# Mutations in a minibinder against a RelE/ParE family toxin

The target was a type II toxin-antitoxin system RelE/ParE family toxin from Sphingobacteriaceae.

Target sequence: MEIIWTLTAKNTFKNNIKYLLKEWSKKEVDNFINEVYKKLETLSEYPLIGTLDEDLKCRKFVIVKQITLLYNFEGNNLYLLNFWNNYQKPLKKTTLESYSNSFLISSITS

Starting binder sequence: ENFFFDISDDVLVILYRGDDKITVKIIFIGPGHRPSVTEVEAKSVEEALEFVKKFLEKKKKEQ

Computed backbone of the complex, before any changes:
């Protein structure tokens, strides 16, 4: 199947990586990325394996204990909708880390 | 000590600082594909940022 990333899926994927590194460790980050890689291959072959949520009208597939993928599919397209944080909503930004990194970004983008 | 660069919708960069080296991890969420990871080691922050810059220039040309 062809994998289609929605903007929300891209943003939540990145925000969960930031969450995992901040609140867990590099090991959990690496494991999450590897599990996404493997489980998207599984979903491309078996798109019905995720649990149907009738209220959300999407399917759910646990990637790691902290993060569940919300997805749908139609024809040959697998639509990634959201990487949901099972413990809490991902933080949109951490101001302290942003200040450290924003020095470099500001010198490039402004 | 680690740094994140949320460069675009498609690209997240992480720098992991070690004792003698910096590990650069570039996570690319390209259209139609599973996430891809490029990982390299640099001896300085300046070298690491130059690698990131070259990677981004390459991806722009591929679009």
């Amino acid at each position: 199947m062809e994998i289609i990333w929605t903007l929300t899926a891209k943003n939540t994927f990145k925000n969960n990586i930031k969450y995992l590194l901040k609140e867990w460790s590099k090991k959990e980050v690496d494991n999450f990325i590897n599990e996404v890689y493997k489980k998207l291959e599984t979903l491309s072959e078996y798109p019905l394996i995720g649990t149907l949520d009738e209220d959300l009208k999407c399917r759910k597939f646990v990637i790691v204990k902290q993060i569940t993928l919300l997805y749908n599919f139609e024809g040959n397209n697998l639509y990634l909708l959201n990487f949901w944080n099972n413990y809490q909503k991902p933080l949109k930004k951490t101001t302290l880390e942003s200040y450290s990194n924003s020095f470099l970004i500001s010198s490039i983008t402004s | 000590e680690n740094f994140f660069f949320d460069i675009s919708d498609d690209v997240l960069v992480i720098l992991y600082r070690g004792d003698d080296k910096i590990t650069v991890k570039i996570i690319f969420i390209g259209p139609g594909h599973r996430p891809s990871v490029t990982e390299v080691e640099a001896k300085s922050v300046e070298e690491a940022l130059e690698f990131v810059k070259k990677f981004l220039e390459k991806k722009k040309k591929e679009q």

All structures and binding outcomes described here were computational predictions, not measurements.

## D to Y at position 6 and D to K at position 10

Binder D6, in strand 1, and D10, in the following loop, formed salt bridges with target K14 and K10, respectively. Next to the starting design, which served as the initial reference, the variant was predicted to bind far worse. It had no reliable docked structure, possibly because both charge pairs were removed and a lysine now faced a lysine.

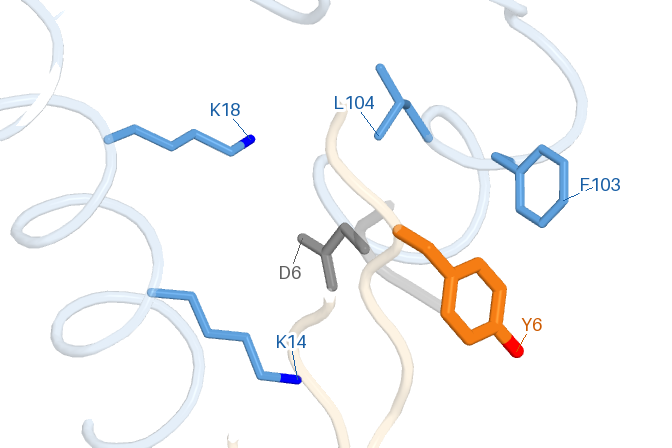
D to Y at position 6 near target K14 and K18, with the old side chain gray, the new one orange and target residues blue. The close-ups each come from a single predicted structure, whose polar contacts are dashed; the text counts only contacts that most of the models share.

## F to H at position 4 and K to W at position 25

Binder F4, in strand 1, rested against target K18 and L21. Binder K25, in strand 3, paired with target D30 while lying near the similarly charged K26. For predicted binding, the mutations were detrimental. H4 retained only K18, and W25 lay against target K26, V29 and D30 without the salt bridge. Either loss could have contributed.

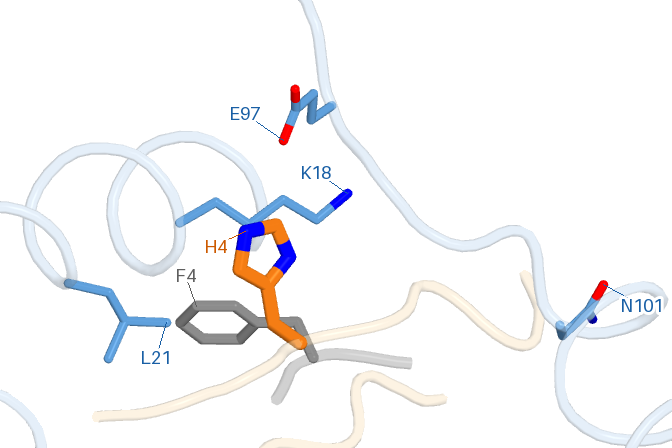
F to H at position 4, with target K18 and L21.

## Y to H at position 16 and I to A at position 27

Binder Y16, in strand 2, contacted target L21 and K26, and binder I27, in strand 3, contacted target F13 and I33. The variant's predicted affinity sank far below the reference. No dependable binding mode emerged, perhaps because the smaller side chains left hydrophobic target surface uncovered.

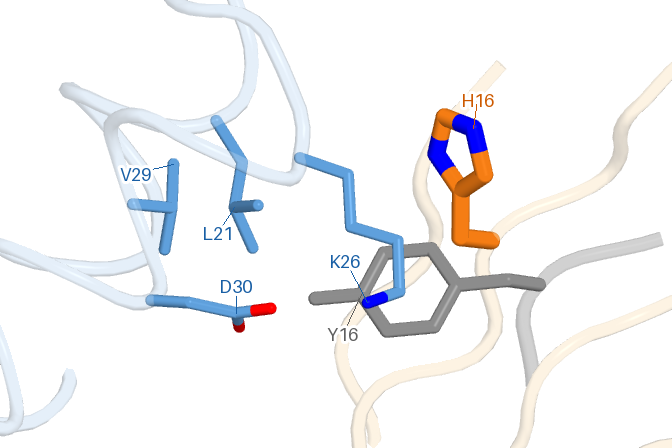
Y to H at position 16, with target L21, K26, V29 and D30.

## G to N at position 32

Binder G32, in a loop, made a backbone-to-backbone hydrogen bond with target I3. Next to the reference, the variant was predicted to bind about equally well. N32 had no stable target contact, while binder I27 gained target I17. The loop's hydrogen bond appeared dispensable here, and the reference was retained.

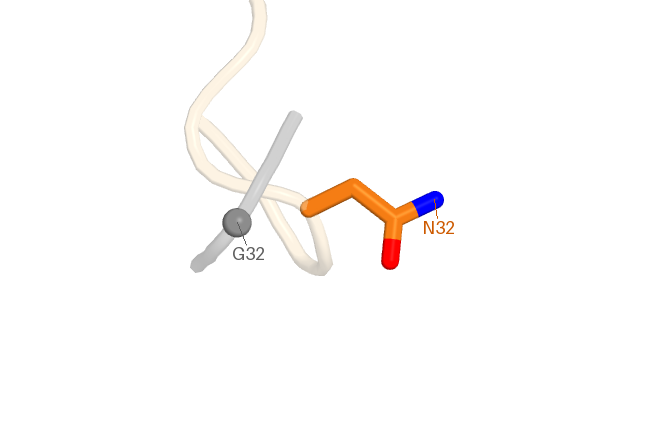
G to N at position 32, with the old binder laid onto the new pose and no target residue close enough to draw.

## P to L at position 35 and K to A at position 61

Binder P35, in strand 4, sat against target W5, F13 and V36, whereas K61, in the binder's helix, made no lasting contact. For predicted binding, the pair was beneficial, and the variant became the reference. L35 contacted target W5 and F13, and binder H33 gained contacts with target I3, I4 and W5. Leucine may have suited both the strand and the aromatic patch, although its effect was not separated from that of A61.

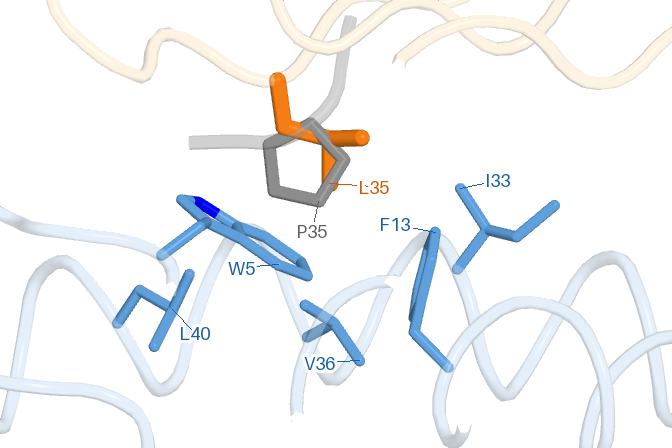
P to L at position 35, with target W5, F13 and V36.

## I to M at position 14

Binder I14, in strand 2, only grazed target I17, L21 and V29. The variant's predicted affinity fell below the reference. M14 packed against target I17 and V29, but binder F4 lost target I17 and binder D6 shifted toward target K18. The longer, flexible side chain may have disturbed the neighboring strand.

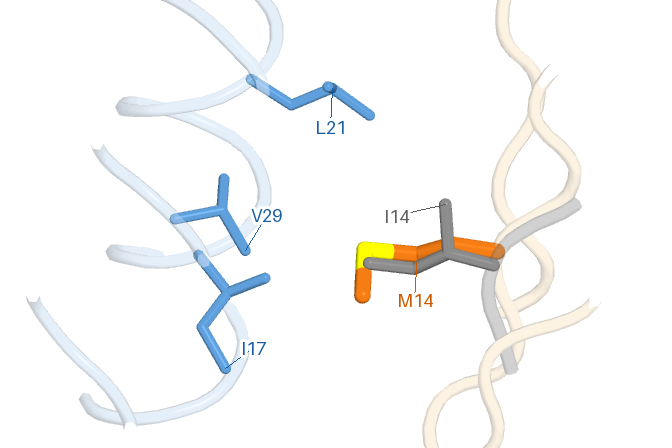
I to M at position 14, with target I17, L21 and V29.

## V to I at position 11 and H to G at position 33

Binder V11, in strand 2, had no persistent target contact. Binder H33, in strand 4, touched target I3, I4 and W5 and hydrogen-bonded to W5. Next to the reference, the variant was predicted to bind better, and it was carried forward. I11 remained off the interface, G33 kept a backbone bond to target W5, and binder G32 and R34 bonded to the backbones of target I3 and M1. Glycine may have eased this close approach, but neither mutation was tested alone.

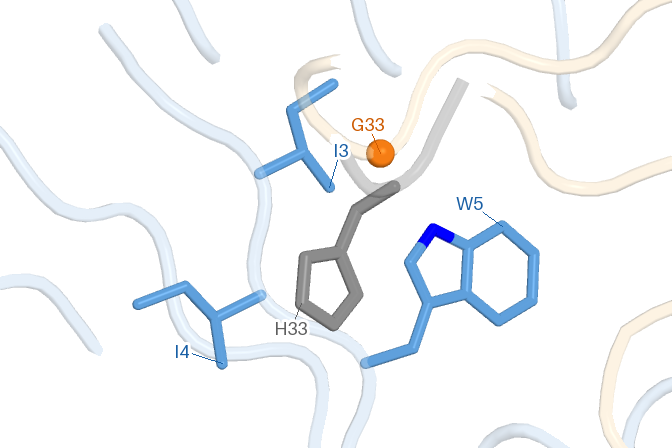
H to G at position 33, with target I3, I4 and W5.

## I to P at position 29 and G to I at position 33

Binder I29, in strand 3, contacted target W5 and K10, and the backbone of binder G33 bonded to W5. For predicted binding, the mutations were strongly detrimental. The complex could not be modelled with confidence. Proline may have disrupted the strand, or isoleucine may have crowded the target backbone.

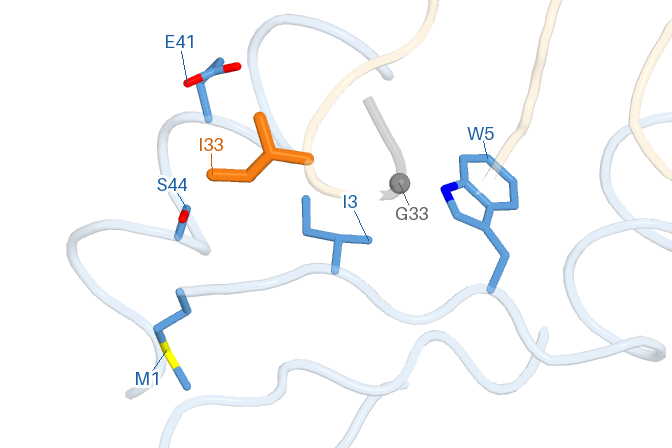
G to I at position 33, with target M1, I3 and W5.

## K to R at position 25

Binder K25 formed a salt bridge with target D30. The variant's predicted affinity dropped below the reference. R25 kept the bridge but lay near positively charged target K26, and binder F4 lost target I17. Repulsion may have contributed, and preserving the charge was evidently insufficient.

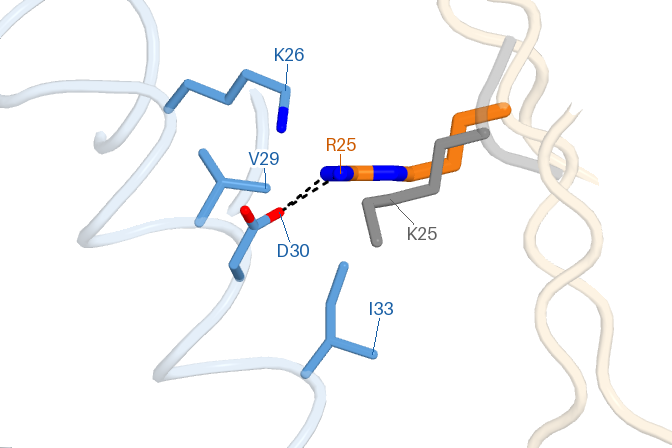
K to R at position 25, with target K26 and D30.

## K to I at position 25

This mutation replaced the same binder partner of target D30 with a hydrophobic residue. Next to the reference, the variant was predicted to bind worse. I25 made only marginal contact with target K26, and binder F4 exchanged target K14 and I17 for L21. New salt bridges, from binder D6 to target K18 and binder E39 to target K26, apparently did not compensate.

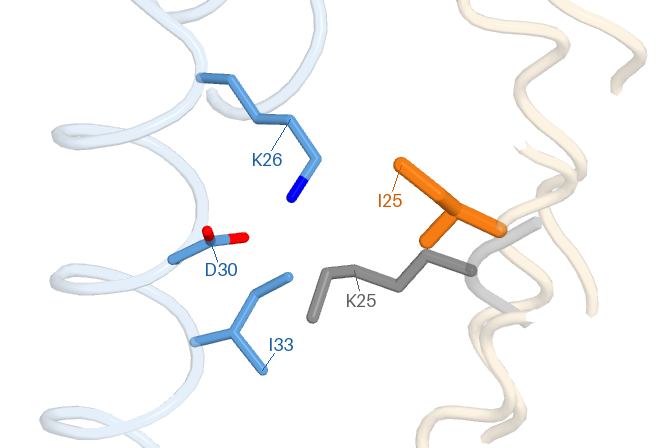
K to I at position 25, with target K26, D30 and I33.

## I to T at position 14 and L to E at position 35

Binder I14 lightly touched target I17, L21 and V29, while binder L35 covered target W5, F13 and V36. For predicted binding, the pair was highly detrimental. No credible pose was obtained. Both mutations put polar groups against hydrophobic surface, and burying a glutamate was plausibly the larger cost.

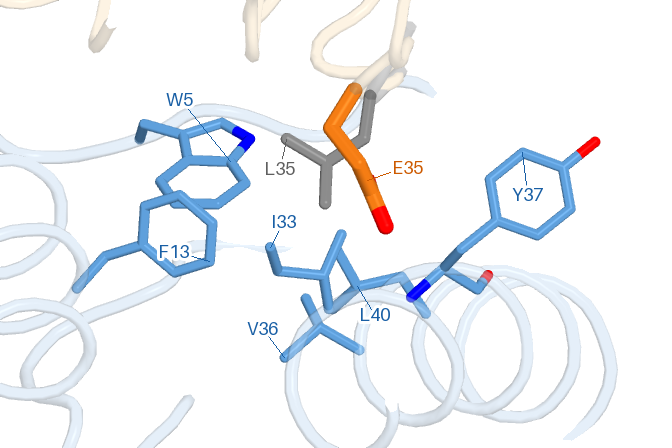
L to E at position 35 near target W5, F13 and V36, with the variant laid onto the earlier design's pose.

## V to A at position 13

Binder V13, in strand 2, made no consistent contact with the target. The variant's predicted affinity rose above the reference, which it replaced. A13 also made no contact, but binder L12 gained target F13, I14 gained target L21, and Y16 hydrogen-bonded to target D30. The smaller residue may have let the strand settle more favorably.

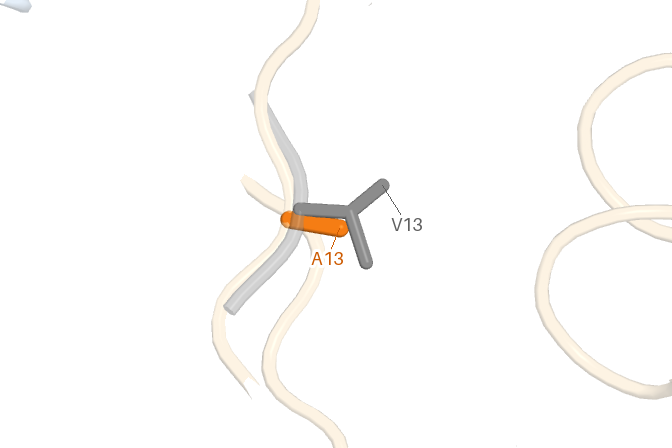
V to A at position 13, with no target residue close enough to draw.

## V to I at position 37 and E to D at position 57

Binder V37, in strand 4, just reached target I33, and E57, in the binder's helix, had no stable contact. Next to the reference, the variant was predicted to bind about equally well, and it was not kept. I37 packed against target I33 and D57 stayed off the interface. The added packing may have been offset by binder E39 approaching the like charge of target D30.

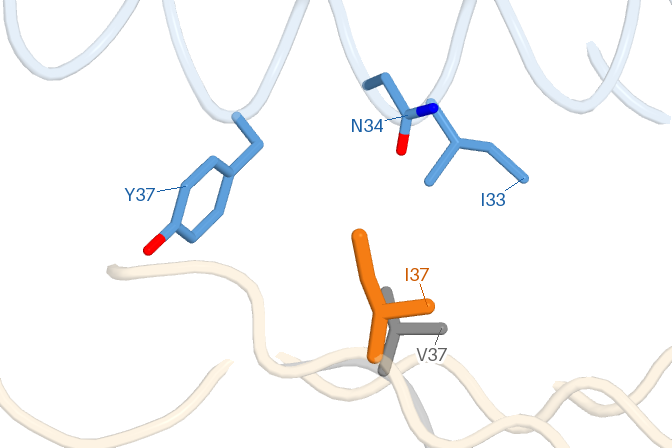
V to I at position 37, with target I33, N34 and Y37.

## I to A at position 29 and G to N at position 32

Binder I29 lay against target W5 and K10, and binder G32 bonded to the backbone of target I3. For predicted binding, the combination was strongly detrimental. A29 lost both contacts, while N32 kept the bond. Because asparagine alone had been neutral in an earlier background, the loss of isoleucine was the likelier cause.

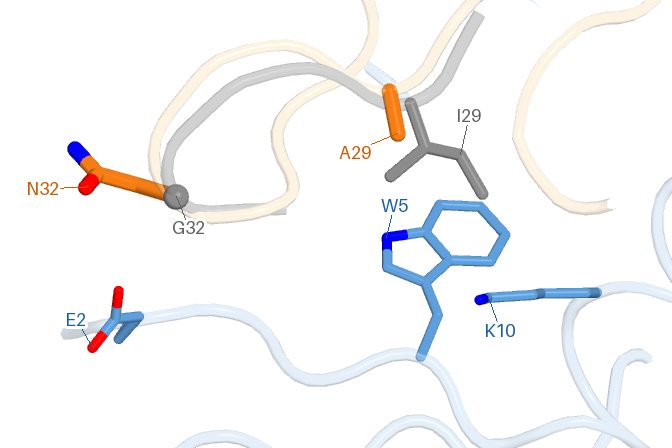
I to A at position 29 and G to N at position 32, with target E2, W5 and K10.

## F to E at position 4 and G to W at position 32

Binder F4 contacted target K14, I17 and K18, and binder G32 bonded to target I3. The variant's predicted affinity fell far below the reference. E4 retained only K18, and W32 kept the backbone bond and touched target E2. Binder L12 lost target F13, and Y16 lost its bond to target D30. Glutamate probably replaced aromatic packing poorly, although tryptophan could also have contributed.

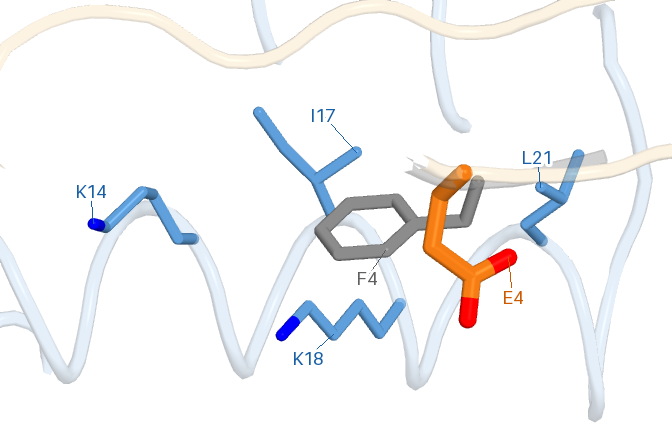
F to E at position 4, with target K14, I17 and K18.

## F to I at position 4 and K to F at position 25

Binder F4 spanned target K14, I17 and K18, and binder K25 paired with target D30. Next to the reference, the variant was predicted to bind worse. Binder I4 contacted target K18 and L21, and F25 contacted target I33. The salt bridge and the contacts gained with A13 disappeared, suggesting that hydrophobicity alone was not enough.

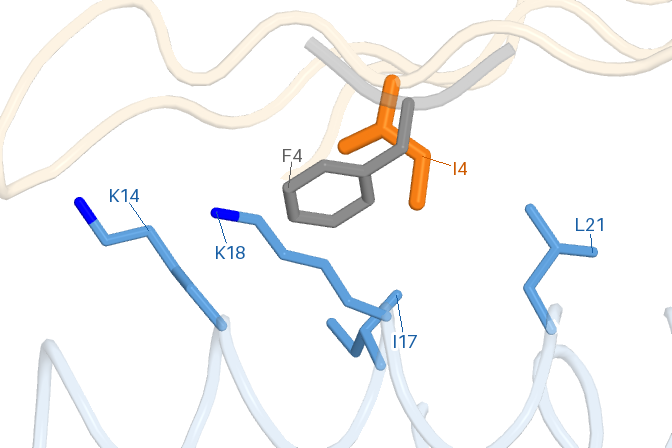
F to I at position 4, with target K14, I17, K18 and L21.

## I to V at position 14 and G to N at position 32

Binder I14 contacted target L21, and binder G32 bonded to target I3. For predicted binding, the pair was roughly neutral, and the reference stood. V14 kept L21, while N32 only brushed I3. Valine probably preserved the branched, hydrophobic character suited to this site.

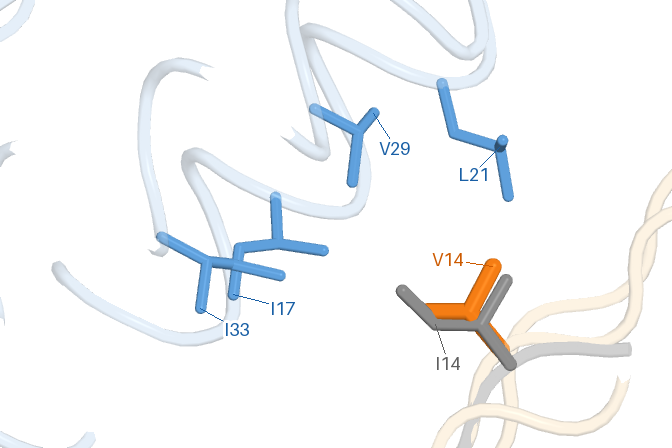
I to V at position 14, with target I17, L21 and V29.

## Final design

The best design carried V to I at position 11, V to A at position 13, H to G at position 33, P to L at position 35 and K to A at position 61. It was predicted to bind far better than the starting design, with a confidently modelled interface.

Final binder sequence: ENFFFDISDDILAILYRGDDKITVKIIFIGPGGRLSVTEVEAKSVEEALEFVKKFLEKKKAEQ

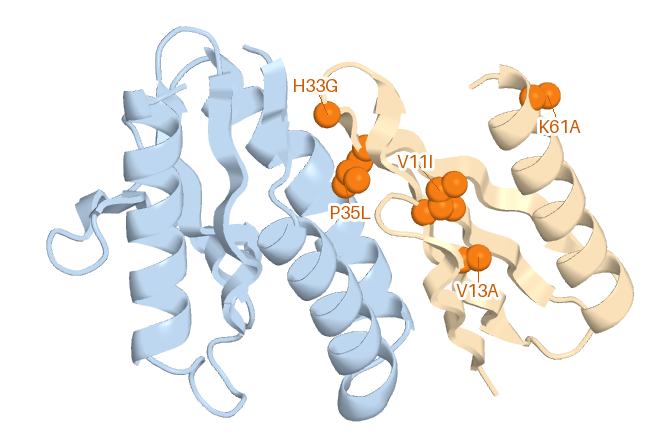
The final complex, with the target pale blue, the binder pale orange and side chains differing from the start as orange spheres.

## What the predictions favored

The predictions favored hydrophobic binder strands laid across the target's helical surface and W5. Binder L35, I29 and I27 together covered target W5, F13, V36 and I33, while F4, L12, I14 and Y16 covered the stretch from target F13 to L21. Position 4 did best with phenylalanine, and position 14 accepted isoleucine or valine over methionine. A small alanine at position 13 helped without touching the target.

Around this core, the favored designs kept acidic binder residues at positions 6 and 10 opposite target K14 and K10, K25 opposite target D30, and R34 opposite target E41. Binder positions 32 and 33 bonded through their backbones to target I3 and W5. The best design had glycine at both, with asparagine tolerated at 32.

The predictions argued against any tested replacement of binder K25, even arginine. Mostly on evidence from paired mutations, they also disfavored removing the acidic pair, shrinking positions 16, 27 or 29, placing charge at 4 or 35, and introducing proline at 29 or bulk at 32 and 33.